Redesigning a minibinder for an F-box associated domain-containing protein from Caenorhabditis nigoni

Target, the F-box associated domain-containing protein: MEESNFKYRLKDCEHLDVGGSVQWLDTDDFLKRNPKMKRLHLEDLPGEQINDLLKQWINGEGIDLKNMLFFNSTGYPDDVIFDGIVTMETKLTEEQAKHMFGDWDVGGITVDIQRQIDGQVATVHINSEGCFIEKWSEERLDEL

Starting minibinder: MYIINISYPEFKLDVILFIYKKDEIPYVFLELNKPIDDETQKILFEEVKEIVKSVFESKIGEFRYPDSYEFASSDSIKFFLYFKIE

Predicted starting complex, target first:
């Protein structure tokens, strides 16, 4: 085993956007270490780590999170992303989804997930460009 | 080149790191949205060192503070750093 941890344990961050490899980033307890995180934008994060981040959010971490954008051109298998996660048919109309995600793909996967502690809802969209999570509220939907 | 954008809300500090390698030496160009005091700069540069170490998965020996820095605009400050790899 190498050193106990090569990976950087970023903390107290509101916005992280990495244009390049993210193998250096430690995602364990990431939302707990960054409780004020609003936006997380990464490239080529392994799908198992996306699944873990979704579970962290569902279980109550990252209360201020607005979105997570995970870009990947090789595709994310939905069975990996949603493993152990209860999903729901999205409440977004096609028009709302196109507005919210911009590059919404009808052939992609769109589902809703819900936080256990406060009932906040986010929509997860998986398409050929990645896996994209957007939190929304009735107020945001009314403005669409 | 490797680009990292980080926002720290407590200090209202936005940091852009441009990381590149020339002749096996990592260089970092930092752009900040505002001036910072010496204590904050020291802390930031130590964090940058850890990020560079993690990005390249290597020991970083020498870390050199810039002799000076440039202003990109009235609202931003640039630093040029380099690290010697052991």
């Amino acid at each position: 085993m190498e050193e106990s941890n090569f990976k950087y344990r970023l903390k107290d961050c509101e916005h992280l956007d990495v244009g390049g490899s993210v193998q250096w980033l430690d995602t364990d307890d990431f939302l707990k270490r960054n409780p004020k995180m609003k936006r997380l934008h990464l490239e080529d994060l392994p799908g198992e780590q996306i699944n873990d981040l979704l579970k962290q959010w569902i279980n109550g971490e990252g209360i201020d999170l607005k979105n997570m954008l995970f870009f990947n051109s090789t595709g994310y298998p939905d069975d990996v992303i949603f493993d152990g996660i209860v999903t729901m048919e999205t409440k977004l109309t096609e028009e709302q989804a196109k507005h919210m995600f911009g590059d919404w793909d009808v052939g992609g996967i769109t589902v809703d997930i819900q936080r256990q502690i406060d009932g906040q809802v986010a929509t997860v969209h998986i398409n050929s460009e990645g896996c994209f999570i957007e939190k929304w509220s009735e107020e945001r939907l009314d403005e669409l | 080149m490797y680009i990292i954008n980080i926002s720290y809300p407590e200090f209202k500090l936005d940091v852009i790191l441009f990381i590149y390698k020339k002749d096996e030496i990592p260089y970092v160009f930092l752009e900040l949205n505002k001036p910072i005091d010496d204590e904050t700069q020291k802390i930031l540069f130590e964090e940058v060192k850890e990020i560079v170490k993690s990005v390249f998965e290597s020991k970083i020996g020498e870390f050199r503070y810039p002799d000076s820095y440039e202003f990109a605009s009235s609202d931003s400050i640039k630093f040029f750093l380099y690290f010697k790899i052991e």

Every structure and every binding outcome described here comes from a structure prediction model; none has been measured.

1. The first mutant carries E47->F and I51->E, both on helix 1 of the binder. One edit swaps an acid for a large aromatic ring, the other a greasy side chain for an acid. The parent sequence, here the starting design, has no settled placement on the target, so neither old residue can be assigned a contact. The mutant comes out behind in the prediction, and the parent sequence stays as it is. The new side chains have no reliable placement either, so the contacts offer no explanation.

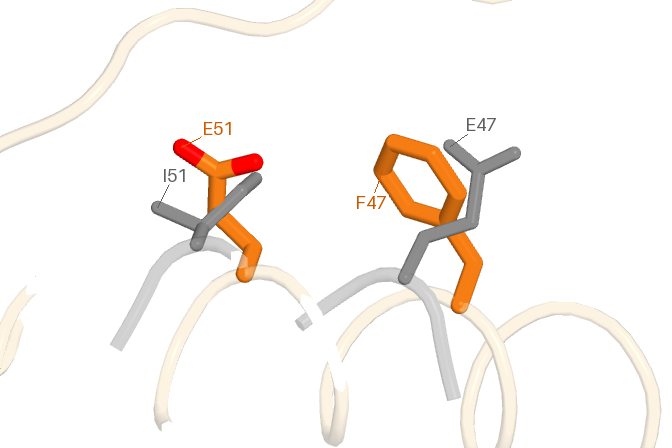
Edits E47->F and I51->E, with old side chains gray and new ones orange, the old binder laid onto the new pose; target residues would be blue, but none is close enough to be drawn. Dashes in these pictures mark polar contacts in a single prediction; a bond that most other predictions lack is treated as absent in the text.

2. Next come Y2->W, on strand 1, and V55->T, on helix 1. The first exchanges one aromatic residue for a bulkier one; the second keeps a similar size but adds a polar hydroxyl. The parent's contacts at both positions are still undefined. This mutant underperforms the parent sequence in silico, and neither edit is kept. With no dependable pose before or after, the result cannot be traced to a contact or divided between the two edits.

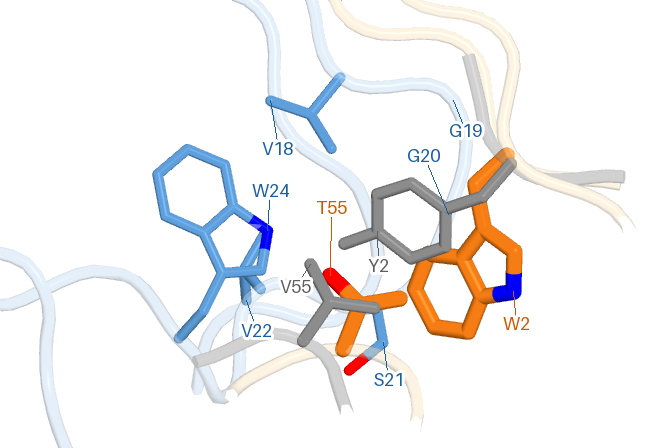
Edits Y2->W and V55->T, with target residues V18, G19, G20, S21, V22 and W24.

3. This mutant combines I51->L and V55->A on helix 1. Leucine has the same bulk as isoleucine but a different branching, while alanine is much smaller than valine. The old residues again have no contacts that can be read with confidence. In the prediction the pair falls behind, and the parent sequence is retained. The model still gives no trustworthy placement; lost greasy surface at position 55 is one possible cause, but nothing here isolates it.

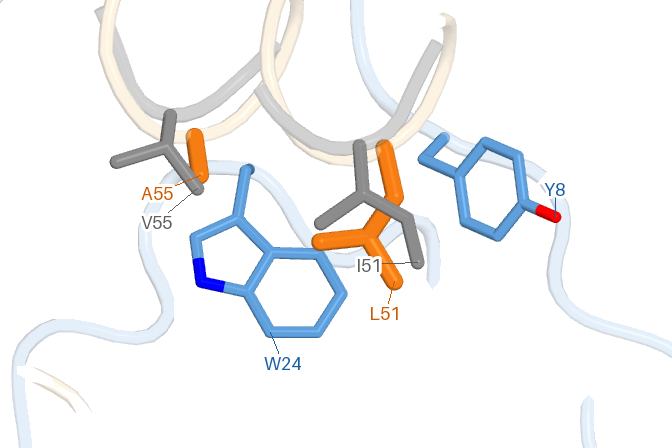
Edits I51->L and V55->A, with target residues Y8 and W24.

4. A single edit, I4->F, puts an aromatic ring in place of a branched aliphatic side chain on strand 1. What I4 touches in the parent sequence is not yet resolved. The mutant ranks behind its parent, which therefore stands. Because this edit is alone, the setback belongs to it, but the pose remains too uncertain to say why. Phenylalanine is larger and flatter than isoleucine, and a poorer fit is no more than a guess.

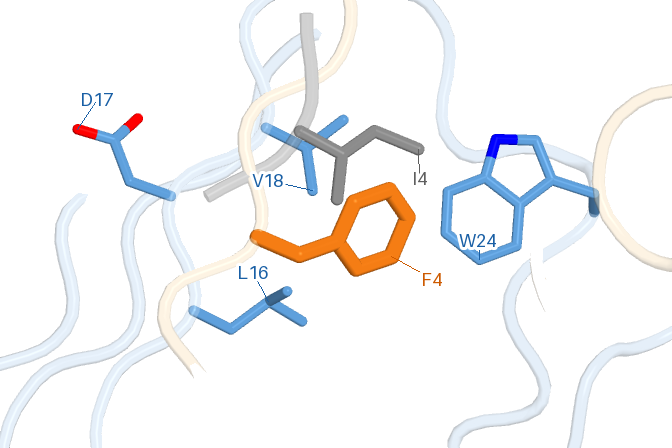
Edit I4->F, with target residues L16, D17, V18 and W24.

5. Two strand 1 isoleucines change together: I4->M and I6->F. Methionine is greasy but flexible and unbranched; phenylalanine is bulkier and aromatic. Neither original residue has a dependable contact in the parent model. The double mutant does worse than the parent sequence in the prediction, so both isoleucines remain. The contacts are unresolved on both sides of the comparison, and the share of each edit is unknown.

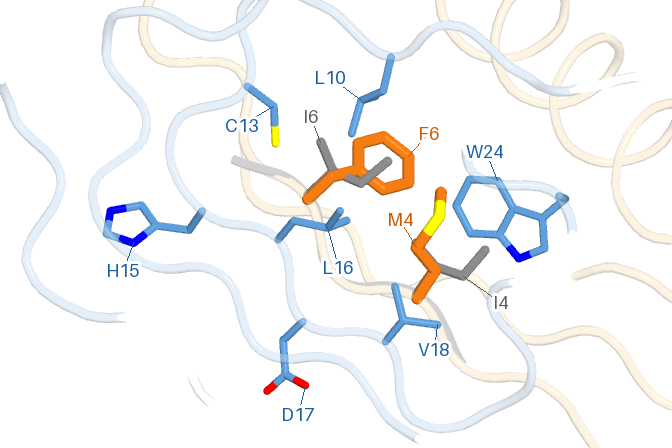
Edits I4->M and I6->F, with target residues L10, C13, H15, L16, D17, V18 and W24.

6. The edit F11->K replaces a large greasy ring with a positively charged chain in a loop of the binder. F11 has no contact that can be assigned in the parent sequence. The mutant comes out ahead in the prediction, and K11 is carried forward into a new parent sequence. The new lysine makes no lasting contact with the target, so the gain does not appear to come from a direct interaction. A charged residue probably suits an exposed loop better than phenylalanine does. With K11 in place, the modelled interface becomes clear enough to read.

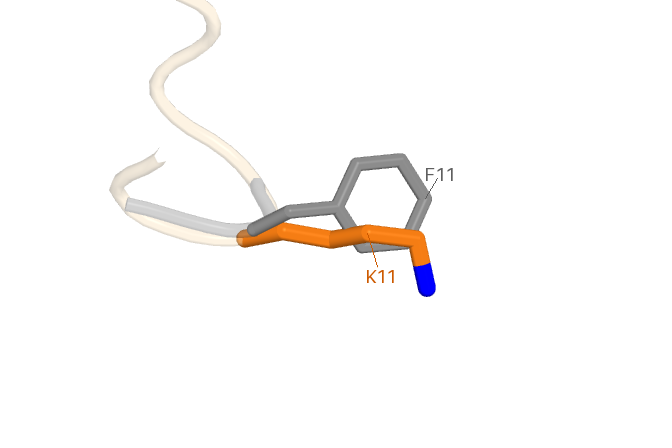
Edit F11->K, with no target residue close enough to be drawn.

7. S7->N enlarges a small polar residue on strand 1. In the parent sequence, the backbone of S7 hydrogen-bonds with the backbone of the target's E14 and H15, and its small side chain lies against H15. The mutant falls far behind in the prediction, and S7 is kept. The settled placement disappears with asparagine, so no replacement contacts can be named. Its extra bulk may be poorly tolerated where the two chains run so close together.

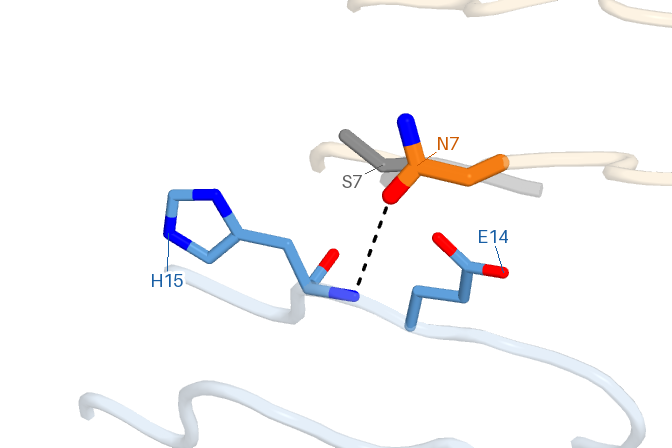
Edit S7->N, with target residues E14 and H15.

8. N5->L trades a polar strand 1 side chain for a greasy one. N5 meets the target through its backbone, which hydrogen-bonds with the backbone of D17. The mutant underperforms by a wide margin in silico, leaving N5 in the parent sequence. The model no longer offers a confident placement, so the fate of the backbone bond is unclear. A plausible reason is that leucine, being greasy, is a poor neighbor for the charged D17.

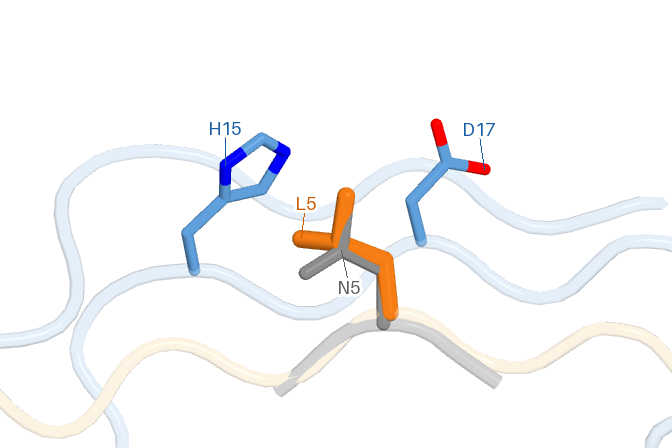
Edit N5->L, with target residues H15 and D17.

9. Here P9->T, in a loop, is paired with E50->Q, on helix 1. P9 rests against the target's C13, E14 and K36, while E50 lies against the target's Y8. The mutant outperforms its parent in silico, and both T9 and Q50 are carried forward. T9 now forms a backbone-to-backbone hydrogen bond with D12, Q50 keeps its place beside the target's Y8, and the binder's own Y8 gains contact with C13. Proline restricts backbone hydrogen bonding and threonine does not, which may help, though the two edits are not separated.

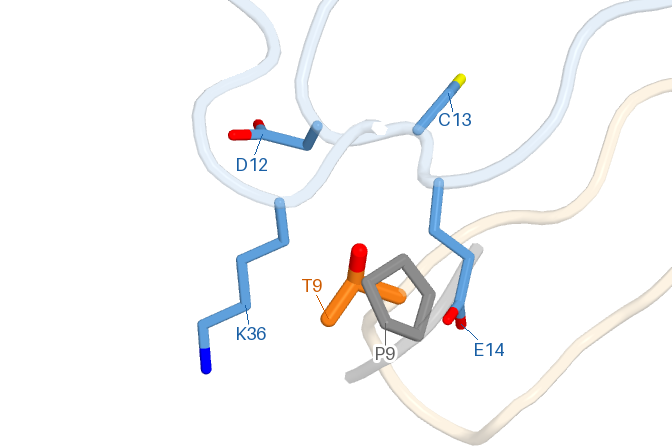
Edit P9->T, with target residues D12, C13, E14 and K36.

10. N5->R and T9->I are tried together, on strand 1 and in the neighboring loop. In the parent sequence, N5 has its backbone bond with D17 and T9 has its own with D12. This mutant comes out behind in the prediction, and neither edit is adopted. R5 keeps the backbone bond and also lies along D17, an oppositely charged neighbor. I9 rests on E14 and K36 but loses the bond with D12, and the binder's Y8 loses C13. The lost backbone bond may contribute, but the pair cannot be split here.

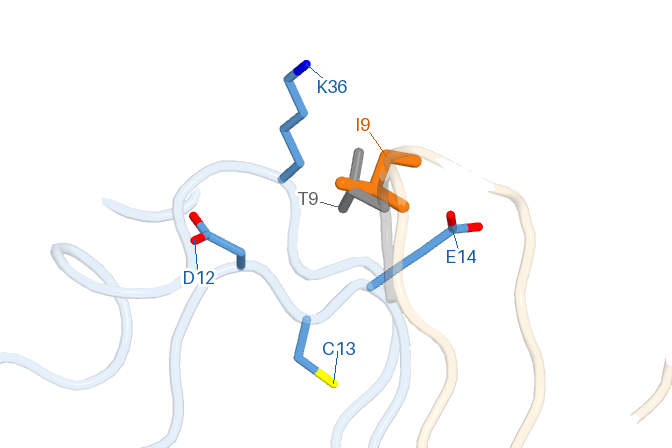
Edit T9->I, with target residues D12, C13, E14 and K36.

11. E47->G strips the side chain from a helix 1 position. E47 hydrogen-bonds to the target's Y8 in the parent model. The mutant ranks far behind, and E47 stays. G47 only grazes the target's Y8. Elsewhere, the binder's Y8 shifts from C13 to L10, S54 comes to rest on W24, and S58 loses Q23 and W24. The simplest inference is that glycine has no side chain with which to replace the lost hydrogen bond.

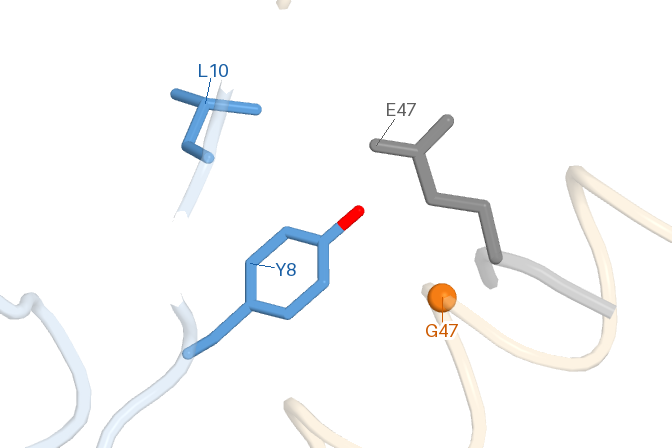
Edit E47->G, with target residues Y8 and L10.

12. This mutant joins Y8->M, on strand 1, to E47->Q, on helix 1. The binder's Y8 lies against the target's C13, and E47 hydrogen-bonds to the target's Y8. The prediction places the mutant far behind the parent sequence, which is left unchanged. Neither new side chain has a dependable placement. The pair removes both an aromatic ring and a negative charge, and this comparison alone cannot say which loss matters more.

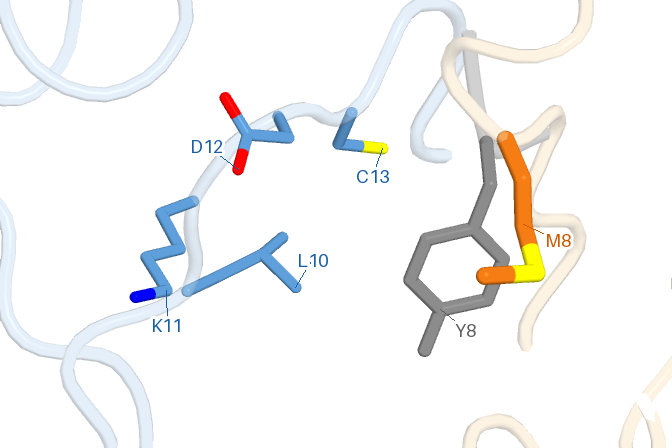
Edit Y8->M, with target residues L10, K11, D12 and C13.

13. E47->Q is now tested alone. It keeps nearly the same size and shape but removes the negative charge from the residue that hydrogen-bonds to the target's Y8. On its own, the edit still leaves the mutant far behind in silico, and E47 is retained. Q47 merely brushes the target's Y8, while the binder's Y8 loses C13 and S58 loses Q23 and W24. Since size hardly changes, the acid's charge is the likely missing feature.

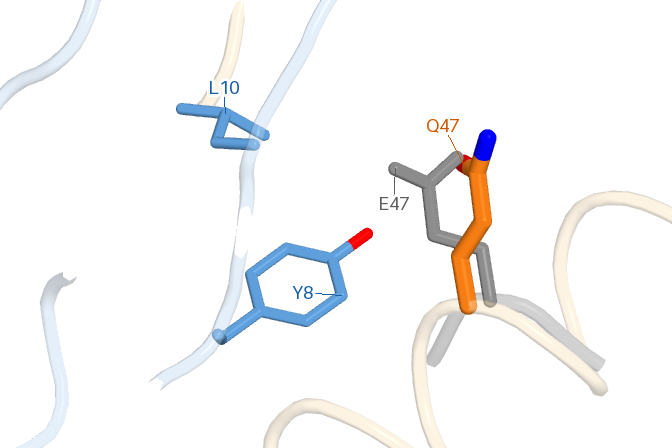
Edit E47->Q, with target residues Y8 and L10.

14. N5->R appears by itself, placing a long, positively charged side chain on strand 1. N5 contributes its backbone bond with D17. The mutant is outperformed by the parent sequence in the prediction, so N5 remains. R5 preserves that bond and lies along D17 as well, yet the binder's Y8 loses C13, and S58 loses Q23 and W24. The local contacts look favorable and do not explain the poorer result.

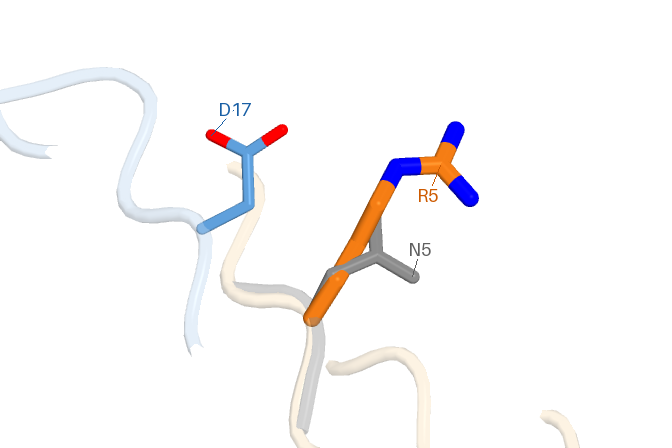
Edit N5->R, with target residue D17.

15. Y8->F removes a hydroxyl from strand 1, and E47->D shortens an acid on helix 1. In the parent sequence, the binder's Y8 lies against C13 and E47 hydrogen-bonds to the target's Y8. The mutant finishes level with its parent, and neither edit is carried forward. F8 moves onto L10, and D47 rests against the target's Y8 without the hydrogen bond. I6 gains L16; E10 gains a backbone bond to D12, though its negative charge sits near that of D12. Q50, V55 and S58 lose their contacts with Y8, W24 and Q23, respectively. Keeping a ring and an acid may be why the change is tolerated.

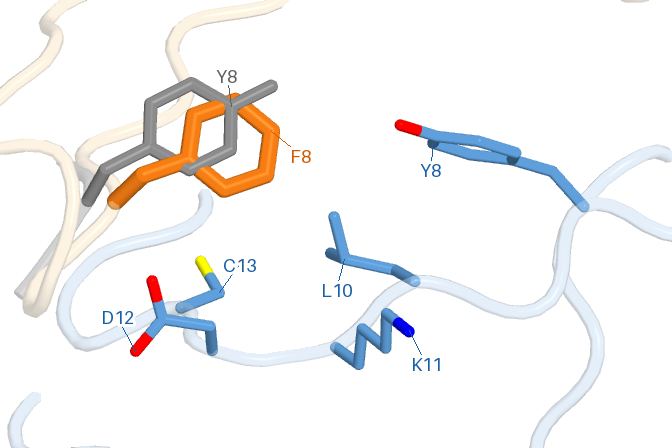
Edit Y8->F, with target residues Y8, L10, K11, D12 and C13.

16. On helix 1, V55->I adds a little greasy bulk and E57->G removes a charged side chain. V55 lies against the target's W24, and E57 against F6. The mutant comes out ahead in the prediction, so I55 and G57 join the parent sequence. I55 still rests on W24, whereas G57 has no lasting contact. Y2 loses its contact with V18 and its hydrogen bonds to W24 and the backbone of S21. Isoleucine's larger greasy surface may suit the tryptophan, but the benefit cannot be assigned to either edit alone.

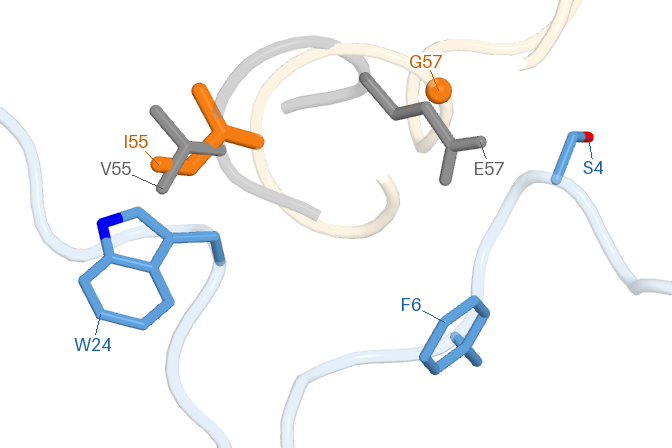
Edits V55->I and E57->G, with target residues S4, F6 and W24.

17. Neighboring strand 1 residues change in S7->E and Y8->H. S7 has its backbone bonds with E14 and H15 and lies against H15. The binder's Y8 now makes only light contact, spread from the target's Y8 to E14. This mutant falls far behind in silico, and both original residues stay. E7 retains the backbone bonds but brings its negative charge close to E14. H8 no longer reaches the target's Y8 or L10, and S54 also loses that tyrosine. Repulsion between E7 and E14 is a likely contributor, though the edits are not separated.

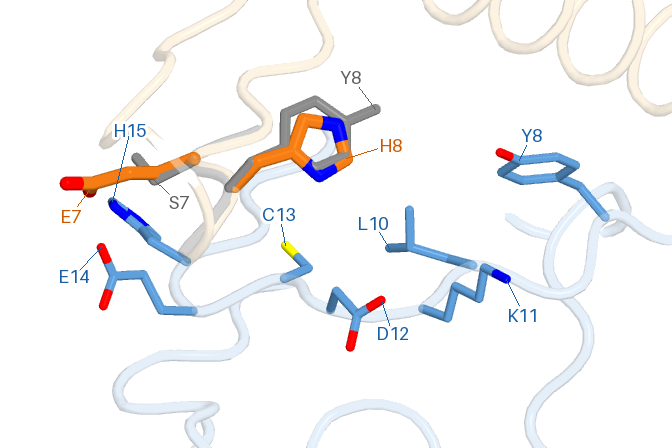
Edits S7->E and Y8->H, with target residues Y8, L10, K11, D12, C13, E14 and H15.

18. N5->R is tried once more, now in the parent sequence that contains I55 and G57. N5 still holds its backbone bond with D17. The mutant and its parent are about equal in the prediction, and N5 is kept. R5 makes the same backbone bond, without the side-chain contact along D17 seen earlier. Because the bond belongs to the backbone, it can survive a change of side chain, which fits the near-equal outcome.

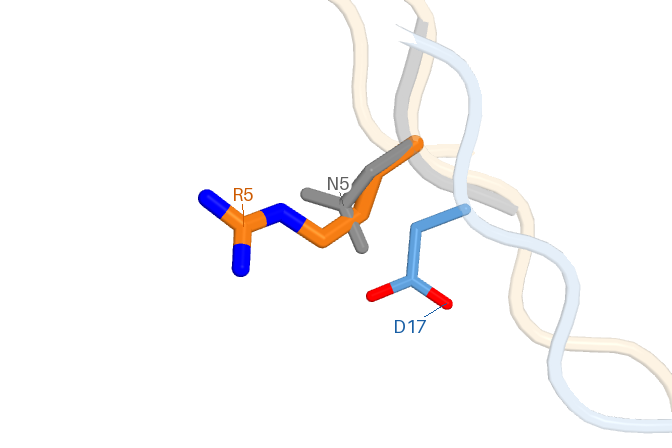
Edit N5->R, with target residue D17.

19. This mutant carries Y8->M on strand 1 and T9->I in the adjoining loop. The binder's Y8 makes light contacts from the target's Y8 to E14, and T9 has its backbone bond with D12. The prediction puts the mutant far behind, and the parent sequence is unchanged. M8 grazes only D12; I9 trades its backbone bond for contact with E14 and K36. I6 loses L10, K12 loses its salt bridge with E14, and E47 no longer rests on the target's Y8. Loss of the aromatic ring and of the backbone bond may both matter, but their shares are unknown.

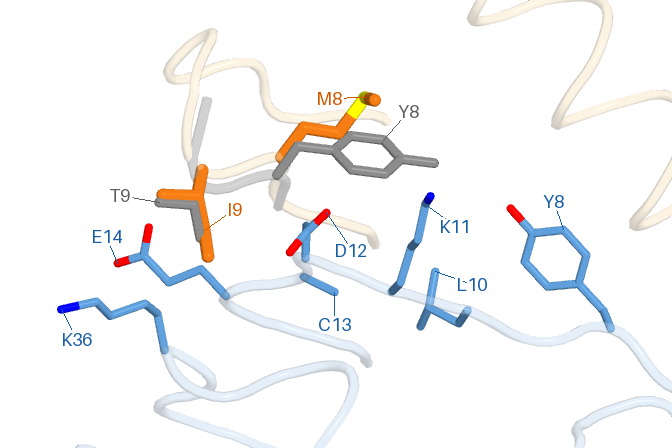
Edits Y8->M and T9->I, with target residues Y8, L10, K11, D12, C13, E14 and K36.

The overall best is the mutant from paragraph 16, which combines F11->K, P9->T, E50->Q, V55->I and E57->G. It is predicted to be far ahead of the starting design, and its modelled interface is confident.

Best sequence: MYIINISYTEKKLDVILFIYKKDEIPYVFLELNKPIDDETQKILFEEVKQIVKSIFGSKIGEFRYPDSYEFASSDSIKFFLYFKIE

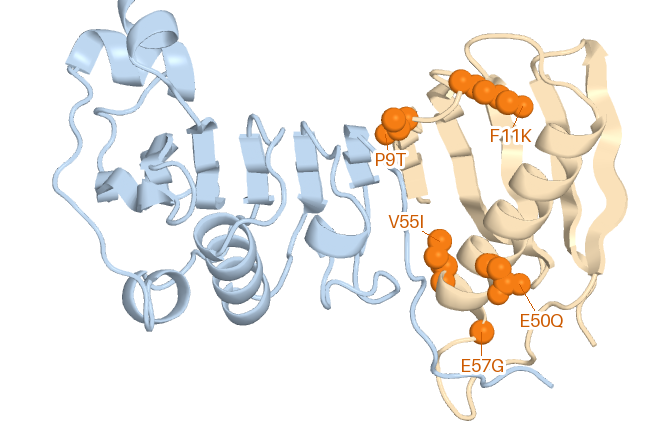
The whole final complex, with the target pale blue, the binder pale orange, and the side chains that differ from the start shown as orange spheres.

What this target wants, as far as the predictions show, is a strand laid along its E14 to G19 stretch and a helix covering its Y8 and W24. The binder's strand 1 supplies the first part. I3, N5 and S7 pair through their backbones with G19, D17, and E14 and H15. Position 7 favors a small serine: asparagine alone is far worse, and glutamate does badly alongside another edit. Position 5 favors a polar side chain. Leucine is far worse, while arginine is worse in one parent and about level in another, so it offers no clear advantage.

Between these positions, greasy side chains do the work. I4 lies against V18 and W24, and I6 against L10 and C13. Isoleucine is the favored choice at 4 and, less certainly, at 6, although the alternatives were tried before the pose was settled. At binder position 8, an aromatic ring seems advisable: phenylalanine is tolerated alongside E47->D, whereas methionine and histidine appear only in combinations that fall far behind. T9, with its backbone bond to D12, is favored over isoleucine and perhaps proline, but each comparison includes a second edit. K12 forms a salt bridge with E14, despite the nearby positive charge of K38, which makes a positive residue sensible there.

On helix 1, E47 has the clearest requirement. It hydrogen-bonds to the target's Y8, and both glycine and glutamine, each tested alone, are far worse. Aspartate is tolerated in one combination, so an acid is the safest choice. Q50, I51 and S54 also gather around the target's Y8, and I51 reaches W24. At position 55, a greasy residue facing W24 fits all the trials: isoleucine appears in a better mutant, threonine and alanine in worse ones, always with a partner edit.

The predictions therefore advise against a negative charge beside E14, extra bulk at S7, a greasy side chain at N5, and loss of the acid at E47. They also favor lysine over phenylalanine at position 11, even though that lysine makes no lasting contact: a residue can improve a predicted design without touching the target.